Nanobody design against a Fic family protein

The target was a Fic family protein from the Rhizobium/Agrobacterium group.

Target sequence (possibly a single domain): MMADVYRSWYRPLRHEGLFHWHSMLMAGNRYIETVGAYRTHEDAMQIVSGRLDKPTIHFEAPPSRQVTDEMETFIAWFNQSGPNGQTSLQALTRAAVGHLYFESIHPFEDGNGRIGRALAEKSRRKT

Starting nanobody, numbered sequentially along the chain: QVQLQESGGGLVQPGGSLRLSCAASGTTRPALLMGWYRQAPGKERELVASIVLGGGAAYAESVEGRFTISRDNVKNTLYLQMNSLKPEDTAMYYCRDMIRFSWGQGTQVTVSS

Computed backbone of the complex, before any changes:
Amino acid sequence: MMADVYRSWYRPLRHEGLFHWHSMLMAGNRYIETVGAYRTHEDAMQIVSGRLDKPTIHFEAPPSRQVTDEMETFIAWFNQSGPNGQTSLQALTRAAVGHLYFESIHPFEDGNGRIGRALAEKSRRKT
Amino acid sequence: QVQLQESGGGLVQPGGSLRLSCAASGTTRPALLMGWYRQAPGKERELVASIVLGGGAAYAESVEGRFTISRDNVKNTLYLQMNSLKPEDTAMYYCRDMIRFSWGQGTQVTVSS
Repeated sequence: MMADVYRSWYRPLRHEGLFHWHSMLMAGNRYIETVGAYRTHEDAMQIVSGRLDKPTIHFEAPPSRQVTDEMETFIAWFNQSGPNGQTSLQALTRAAVGHLYFESIHPFEDGNGRIGRALAEKSRRKT
Repeated sequence: QVQLQESGGGLVQPGGSLRLSCAASGTTRPALLMGWYRQAPGKERELVASIVLGGGAAYAESVEGRFTISRDNVKNTLYLQMNSLKPEDTAMYYCRDMIRFSWGQGTQVTVSS
């Protein structure tokens, strides 16, 4: 149960909220180096599909040194597009666009899919 | 790669209007999410407005009701209509392809008597 996600859904999205979610999801995971913080490794992150001998590269996520800045811009967008303004996005549109945008940044070493889903759920709530 | 070219900045009096344009090239596919950012001297860059491919838009509180973001997906061009301009709107304005992480070079808007 992600009870803390439900308790925090009234608040603007913040870096610290994402770090808290990541820490909860990755508790006891001994295969990743960075828990409760954005990735720091320097390896390129490419999202690929297709055959192993002829892969299609869909995109390359930002280098780790840029992740904090890219997450600042994502958080600003997520909060500006929410229901509290006069010109907010429809909930389903915000959920779908926000999920893809978050996954494009790929800010954590692991668990990005689960956190992206939690963000989509937060996007769909009316308040 | 996607290249972005802003235009339409300039000097305008308080209460005036400007329309910024941003032409995208290097791709035929319109971006899922586009935005206008601004950076005033001595301040951090801020997101002013954003628009999704389907036309849904969101705005910073400081420009709500005065600025309108729009896009022409056939021309692959992003617009910002700025009305009722104030001196605090003075900044370098940047176009951004937010999903492809591309920036334009910026266009200066100066609101002064």

All structures and effects described here were predicted, and none was measured.

According to the structural model, the mutation L33I greatly decreased binding relative to the starting design. Leu33, in the binder's CDR1, had rested against the target's Trp77, Val97 and Tyr101, but with isoleucine the nanobody could not be placed reliably. The two side chains are equal in size, so the likely problem was shape: isoleucine branches closer to the backbone.

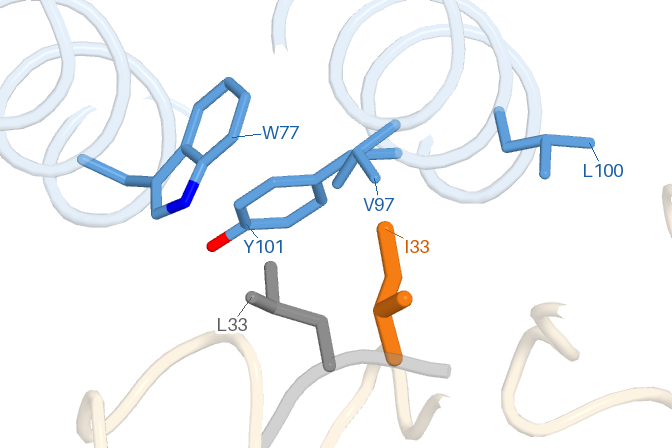
L33I, with the old side chain in gray, the new one in orange and target residues Trp77, Val97, Leu100 and Tyr101 in blue. The close-ups each come from a single predicted structure, whose polar contacts are dashed; the text goes by what most predictions agree on, which may be fewer bonds.

Pairing L33I with R100K was predicted to reduce binding sharply relative to the current lead, still the starting design. Arg100 in CDR3 had made no consistent contact with the target. The binding mode was again uncertain, so exchanging one positive side chain for another did not rescue Ile33.

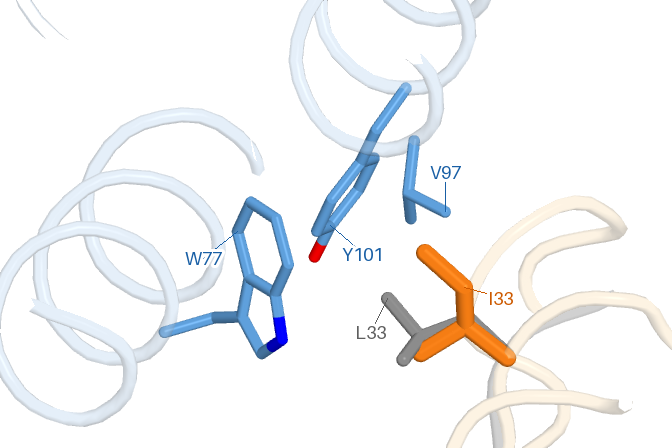
L33I in the double variant, overlaid on the earlier pose beside target Trp77, Val97 and Tyr101.

The model indicated that Y59S with M98Y severely weakened the interface. Tyr59 in CDR2 had touched target Thr87, while Met98 in CDR3 had lain against target Trp77 and Tyr101. No dependable complex emerged. A rigid ring may have fitted those aromatics less well than flexible methionine, but the two mutations' effects could not be separated.

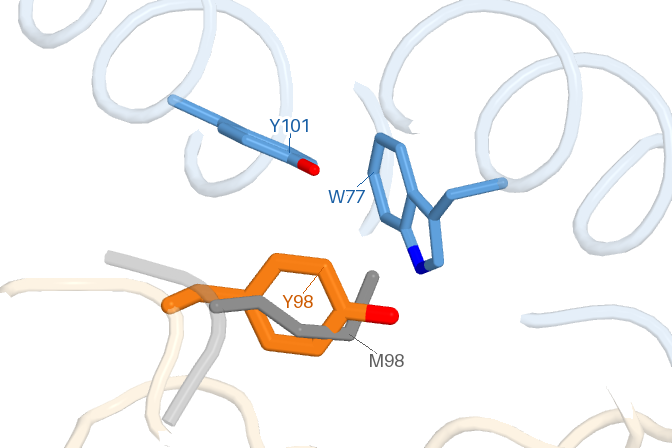
M98Y, overlaid on the earlier pose beside target Trp77 and Tyr101.

In the structural model, A57P caused a large drop in binding. Ala57 in CDR2 had only grazed the target loop at Thr87, Ser88 and Leu89, yet the variant had no clear docking position. Proline restricts the backbone and lacks an amide hydrogen, either of which could have disturbed CDR2.

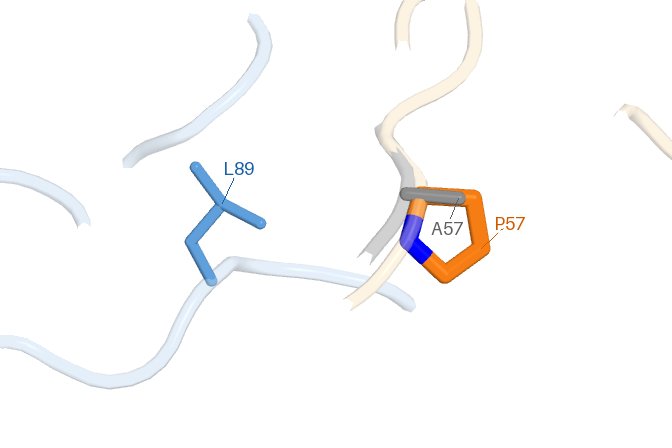
A57P, overlaid on the earlier pose beside target Leu89.

The predicted effect of A58F, relative to the current lead, was much poorer binding. Ala58 in CDR2 had sat against target Ser81, and with phenylalanine the model found no convincing arrangement. There was probably too little room for a ring so close to the target helix.

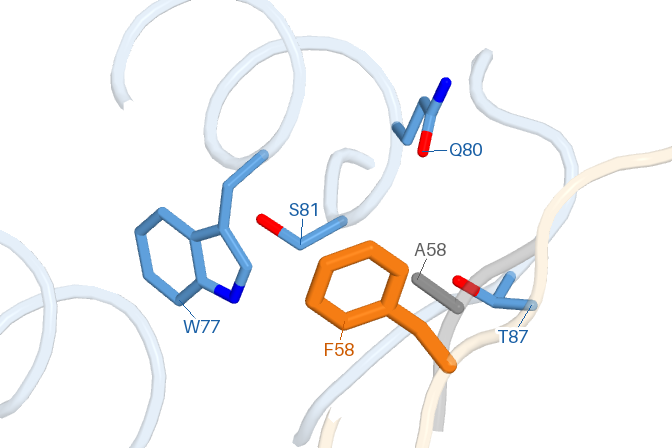
A58F with target Trp77, Gln80, Ser81 and Thr87.

Modelling showed S50T weakening the interface. Ser50 in CDR2 had formed a hydrogen bond with target Trp77. Although threonine retains a hydroxyl, the nanobody's placement became uncertain, perhaps because the added methyl group crowded the site or turned the hydroxyl away.

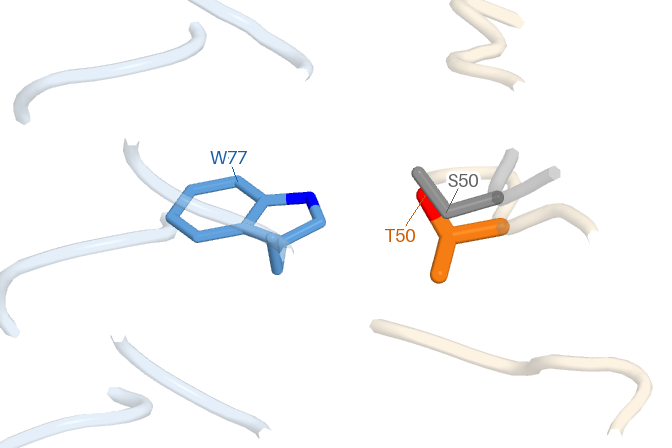
S50T with target Trp77.

According to the model, L33W with F101V greatly decreased binding. Binder Leu33 had met target Trp77, Val97 and Tyr101, and Phe101 in CDR3 had covered target Pro62, Glu70, Ser104 and Ile105. The variant gave no trustworthy complex. It may have overfilled one site and underfilled the other, though neither mutation was tested alone.

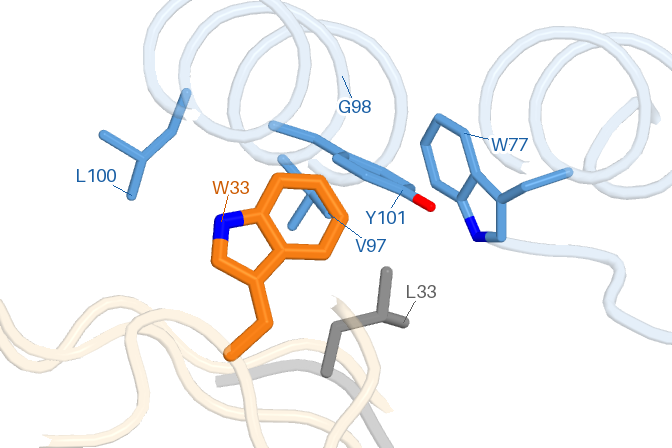
L33W with target Trp77, Val97, Gly98, Leu100 and Tyr101.

Relative to the current lead, the variant carrying R29S and Y59L improved predicted binding. Position 29 in CDR1 had no lasting target contact as either arginine or serine. In CDR2, Tyr59 had leaned on target Thr87, whereas Leu59 only brushed target Gln80. These contacts did not explain the gain, and neither mutation could be credited alone. Both were carried forward in the new lead.

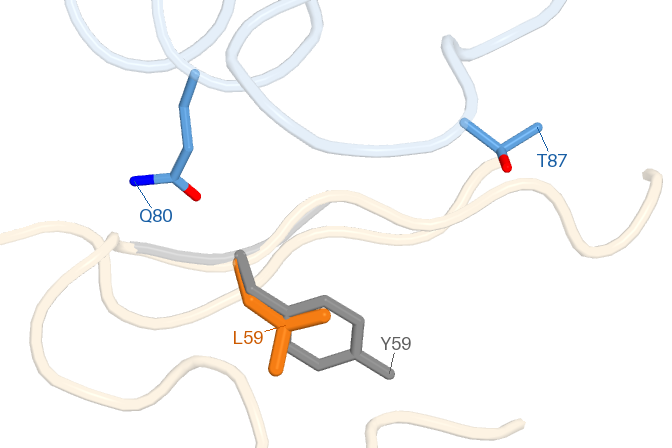
Y59L with target Gln80 and Thr87.

The model indicated that R96K strengthened the interface. Arg96 in CDR3 had formed a salt bridge with target Glu70, and Lys96 preserved it. With the charge unchanged, lysine's smaller end group may simply have fitted better beside the glutamate. This variant became the current lead.

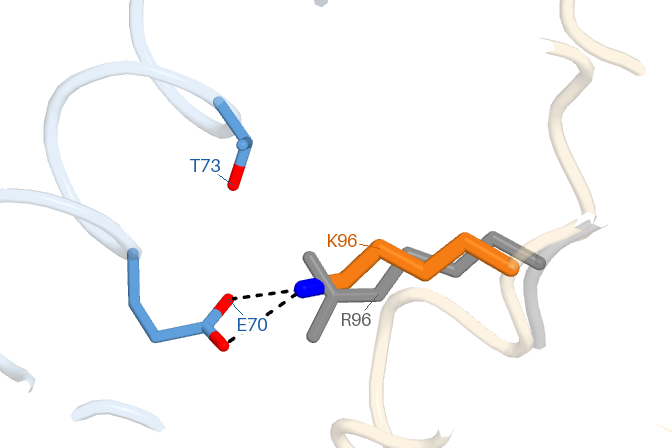
R96K with target Glu70 and Thr73.

In the structural model, M98W decreased binding by a wide margin. Binder Met98 had nestled against target Trp77 and Tyr101, while the tryptophan variant could not be docked with confidence. As a single mutation, it supported the suggestion from M98Y that this site accepted a slender chain more readily than a bulky ring.

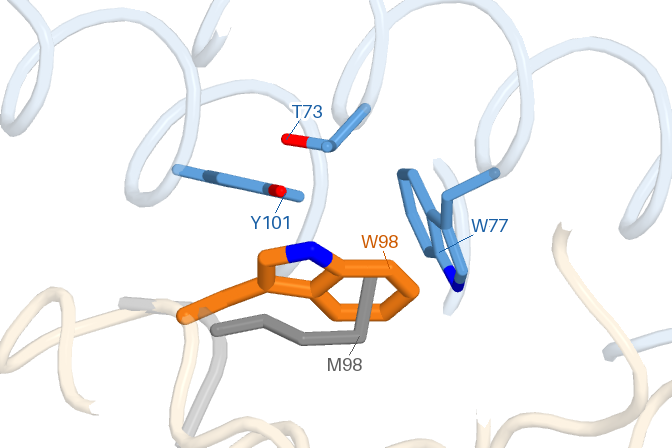
M98W, overlaid on the earlier pose beside target Thr73, Trp77 and Tyr101.

The computed effect of F101L was to reduce binding relative to the current lead. Binder Leu101 retained the phenylalanine's contacts with target Pro62, Glu70, Ser104 and Ile105 and added target Tyr101. Nearby, binder Ile99 gained a contact with target Leu100 and a backbone hydrogen bond to target Ser104. Reaching more residues did not help, possibly because leucine could not match the broad, flat surface of the ring.

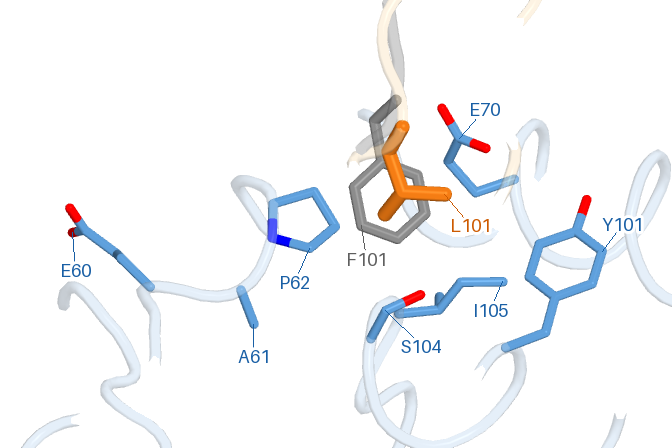
F101L with target Pro62, Glu70, Tyr101, Ser104 and Ile105.

Modelling showed I99M strengthening the interface. Ile99 in CDR3 had contacted target Phe59 and Tyr101, and Met99 kept both while also reaching target Leu100. Its longer, unbranched chain plausibly spanned this hydrophobic patch better, even though binder Leu32 lost contact with target Leu100 and binder Leu33 with target Val97. The mutation joined R29S, Y59L and R96K in the current lead.

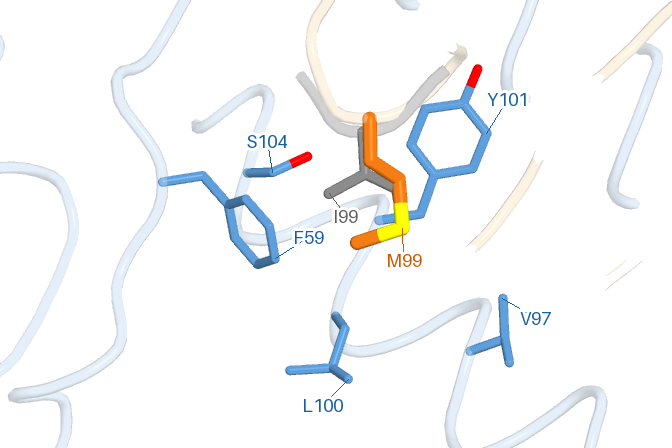
I99M with target Phe59, Val97, Leu100, Tyr101 and Ser104.

According to the structural model, G56V decreased binding. Gly56 in CDR2 had lightly touched target Ser88 and Leu89, while Val56 made no persistent contact. Glycine allows backbone angles that valine disfavors, so the mutation may have altered the loop's turn.

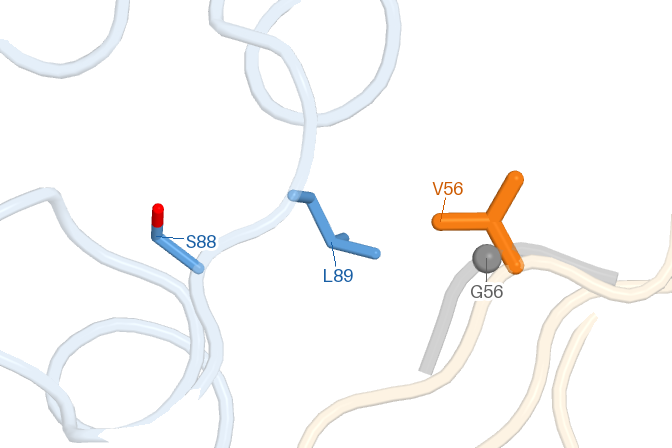
G56V with target Ser88 and Leu89.

Compared with the current lead, the M99K variant was predicted to bind far less well. Binder Met99 had lain across target Phe59, Leu100 and Tyr101, but lysine left the binding mode unresolved. Both side chains are long and flexible, which pointed to the cost of burying a charge against a hydrophobic surface.

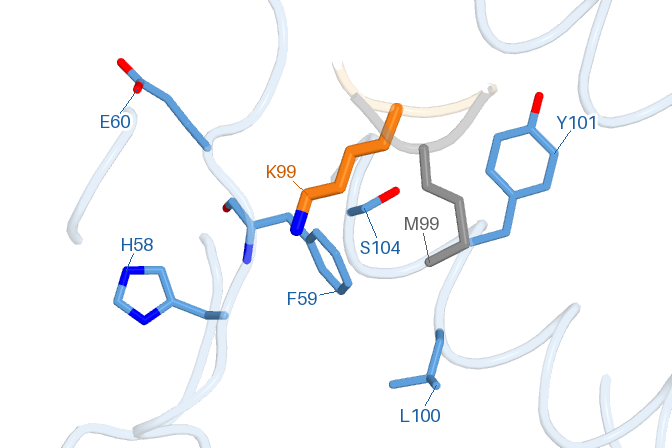
M99K, overlaid on the earlier pose beside target Phe59, Leu100 and Tyr101.

The model indicated that L33F greatly weakened the interface. Binder Phe33 kept the leucine's contacts with target Trp77 and Tyr101 and regained target Val97, so the contacts alone did not account for the loss. Together with the isoleucine and tryptophan variants, this suggested a site fitted closely to leucine's size and shape.

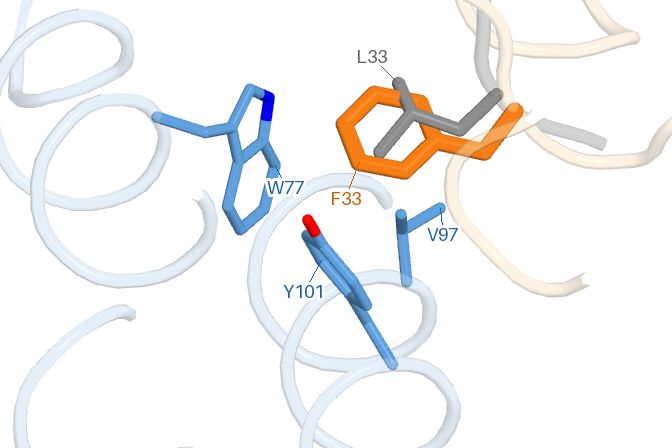
L33F with target Trp77, Val97 and Tyr101.

In the structural model, F101L, now made in the lead containing Met99, decreased binding sharply. Binder Leu101 held on to target Pro62, Glu70 and Ile105 but traded target Ser104 for target Tyr101. Binder Leu32 and Leu33 picked up target Val97, and framework Tyr37 gained a hydrogen bond to the backbone of target Thr73. Once again, added contacts apparently could not make up for the missing ring.

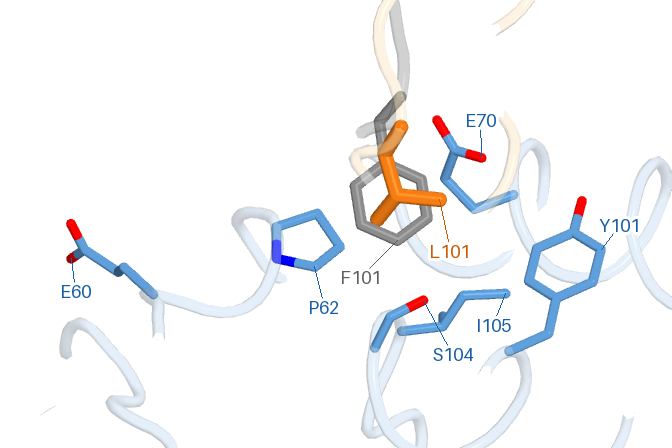
F101L with target Glu60, Pro62, Glu70, Tyr101, Ser104 and Ile105.

The predicted effect of L59Q with K96Q was a large reduction in binding relative to the current lead. Binder Leu59 had only skimmed target Gln80, whereas binder Lys96 had paired with target Glu70. The variant had no well-defined placement. Losing the salt bridge to a neutral glutamine was the likelier cause, although neither mutation was tested alone.

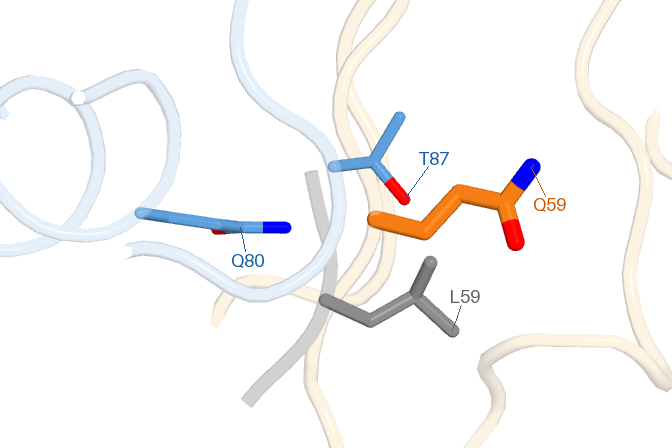
L59Q with target Gln80 and Thr87.

The best design overall carried R29S, Y59L, R96K and I99M. It was predicted to bind far better than the starting nanobody, and its interface was modelled with confidence.

Final sequence: QVQLQESGGGLVQPGGSLRLSCAASGTTSPALLMGWYRQAPGKERELVASIVLGGGAALAESVEGRFTISRDNVKNTLYLQMNSLKPEDTAMYYCKDMMRFSWGQGTQVTVSS

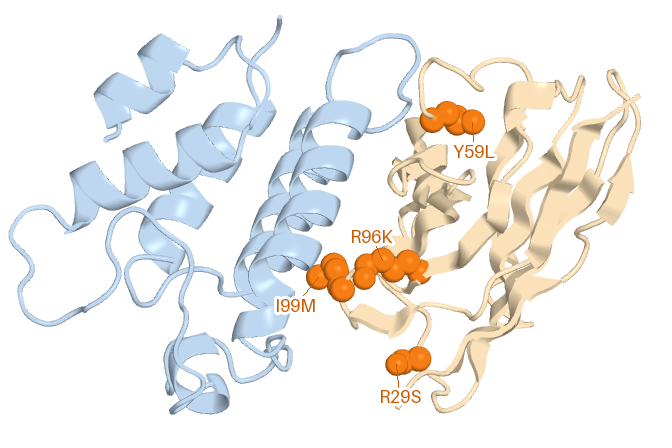
The whole final complex, with the target in pale blue, the binder in pale orange and the side chains that differ from the start as orange spheres.

Against this target, the predictions favored closely fitted hydrophobic side chains around target Trp77 and Tyr101. In the binder, that meant leucine at 33, flexible methionine at 98, and methionine at 99 extending to target Phe59 and Leu100. They also favored an aromatic ring at binder position 101, over target Pro62, Glu70, Ser104 and Ile105, and a positive charge at 96 to pair with target Glu70, with lysine ahead of arginine. Framework residues Tyr37, Leu47 and Glu64 and CDR2 residue Val52 contacted the target too, but were never varied.

Elsewhere in CDR2, the predictions favored keeping the small residues Ser50, Gly56, Ala57 and Ala58, with the backbone of Ala57 hydrogen bonding to target Ser88 in the final complex. Binder Ser29 and Leu59 were supported only as a pair. The changes to avoid were added bulk or proline at those small CDR2 positions, isoleucine at 33, aromatic rings at 33 or 98, lysine at 99, a smaller aliphatic side chain at 101 and, probably, loss of the charge at 96.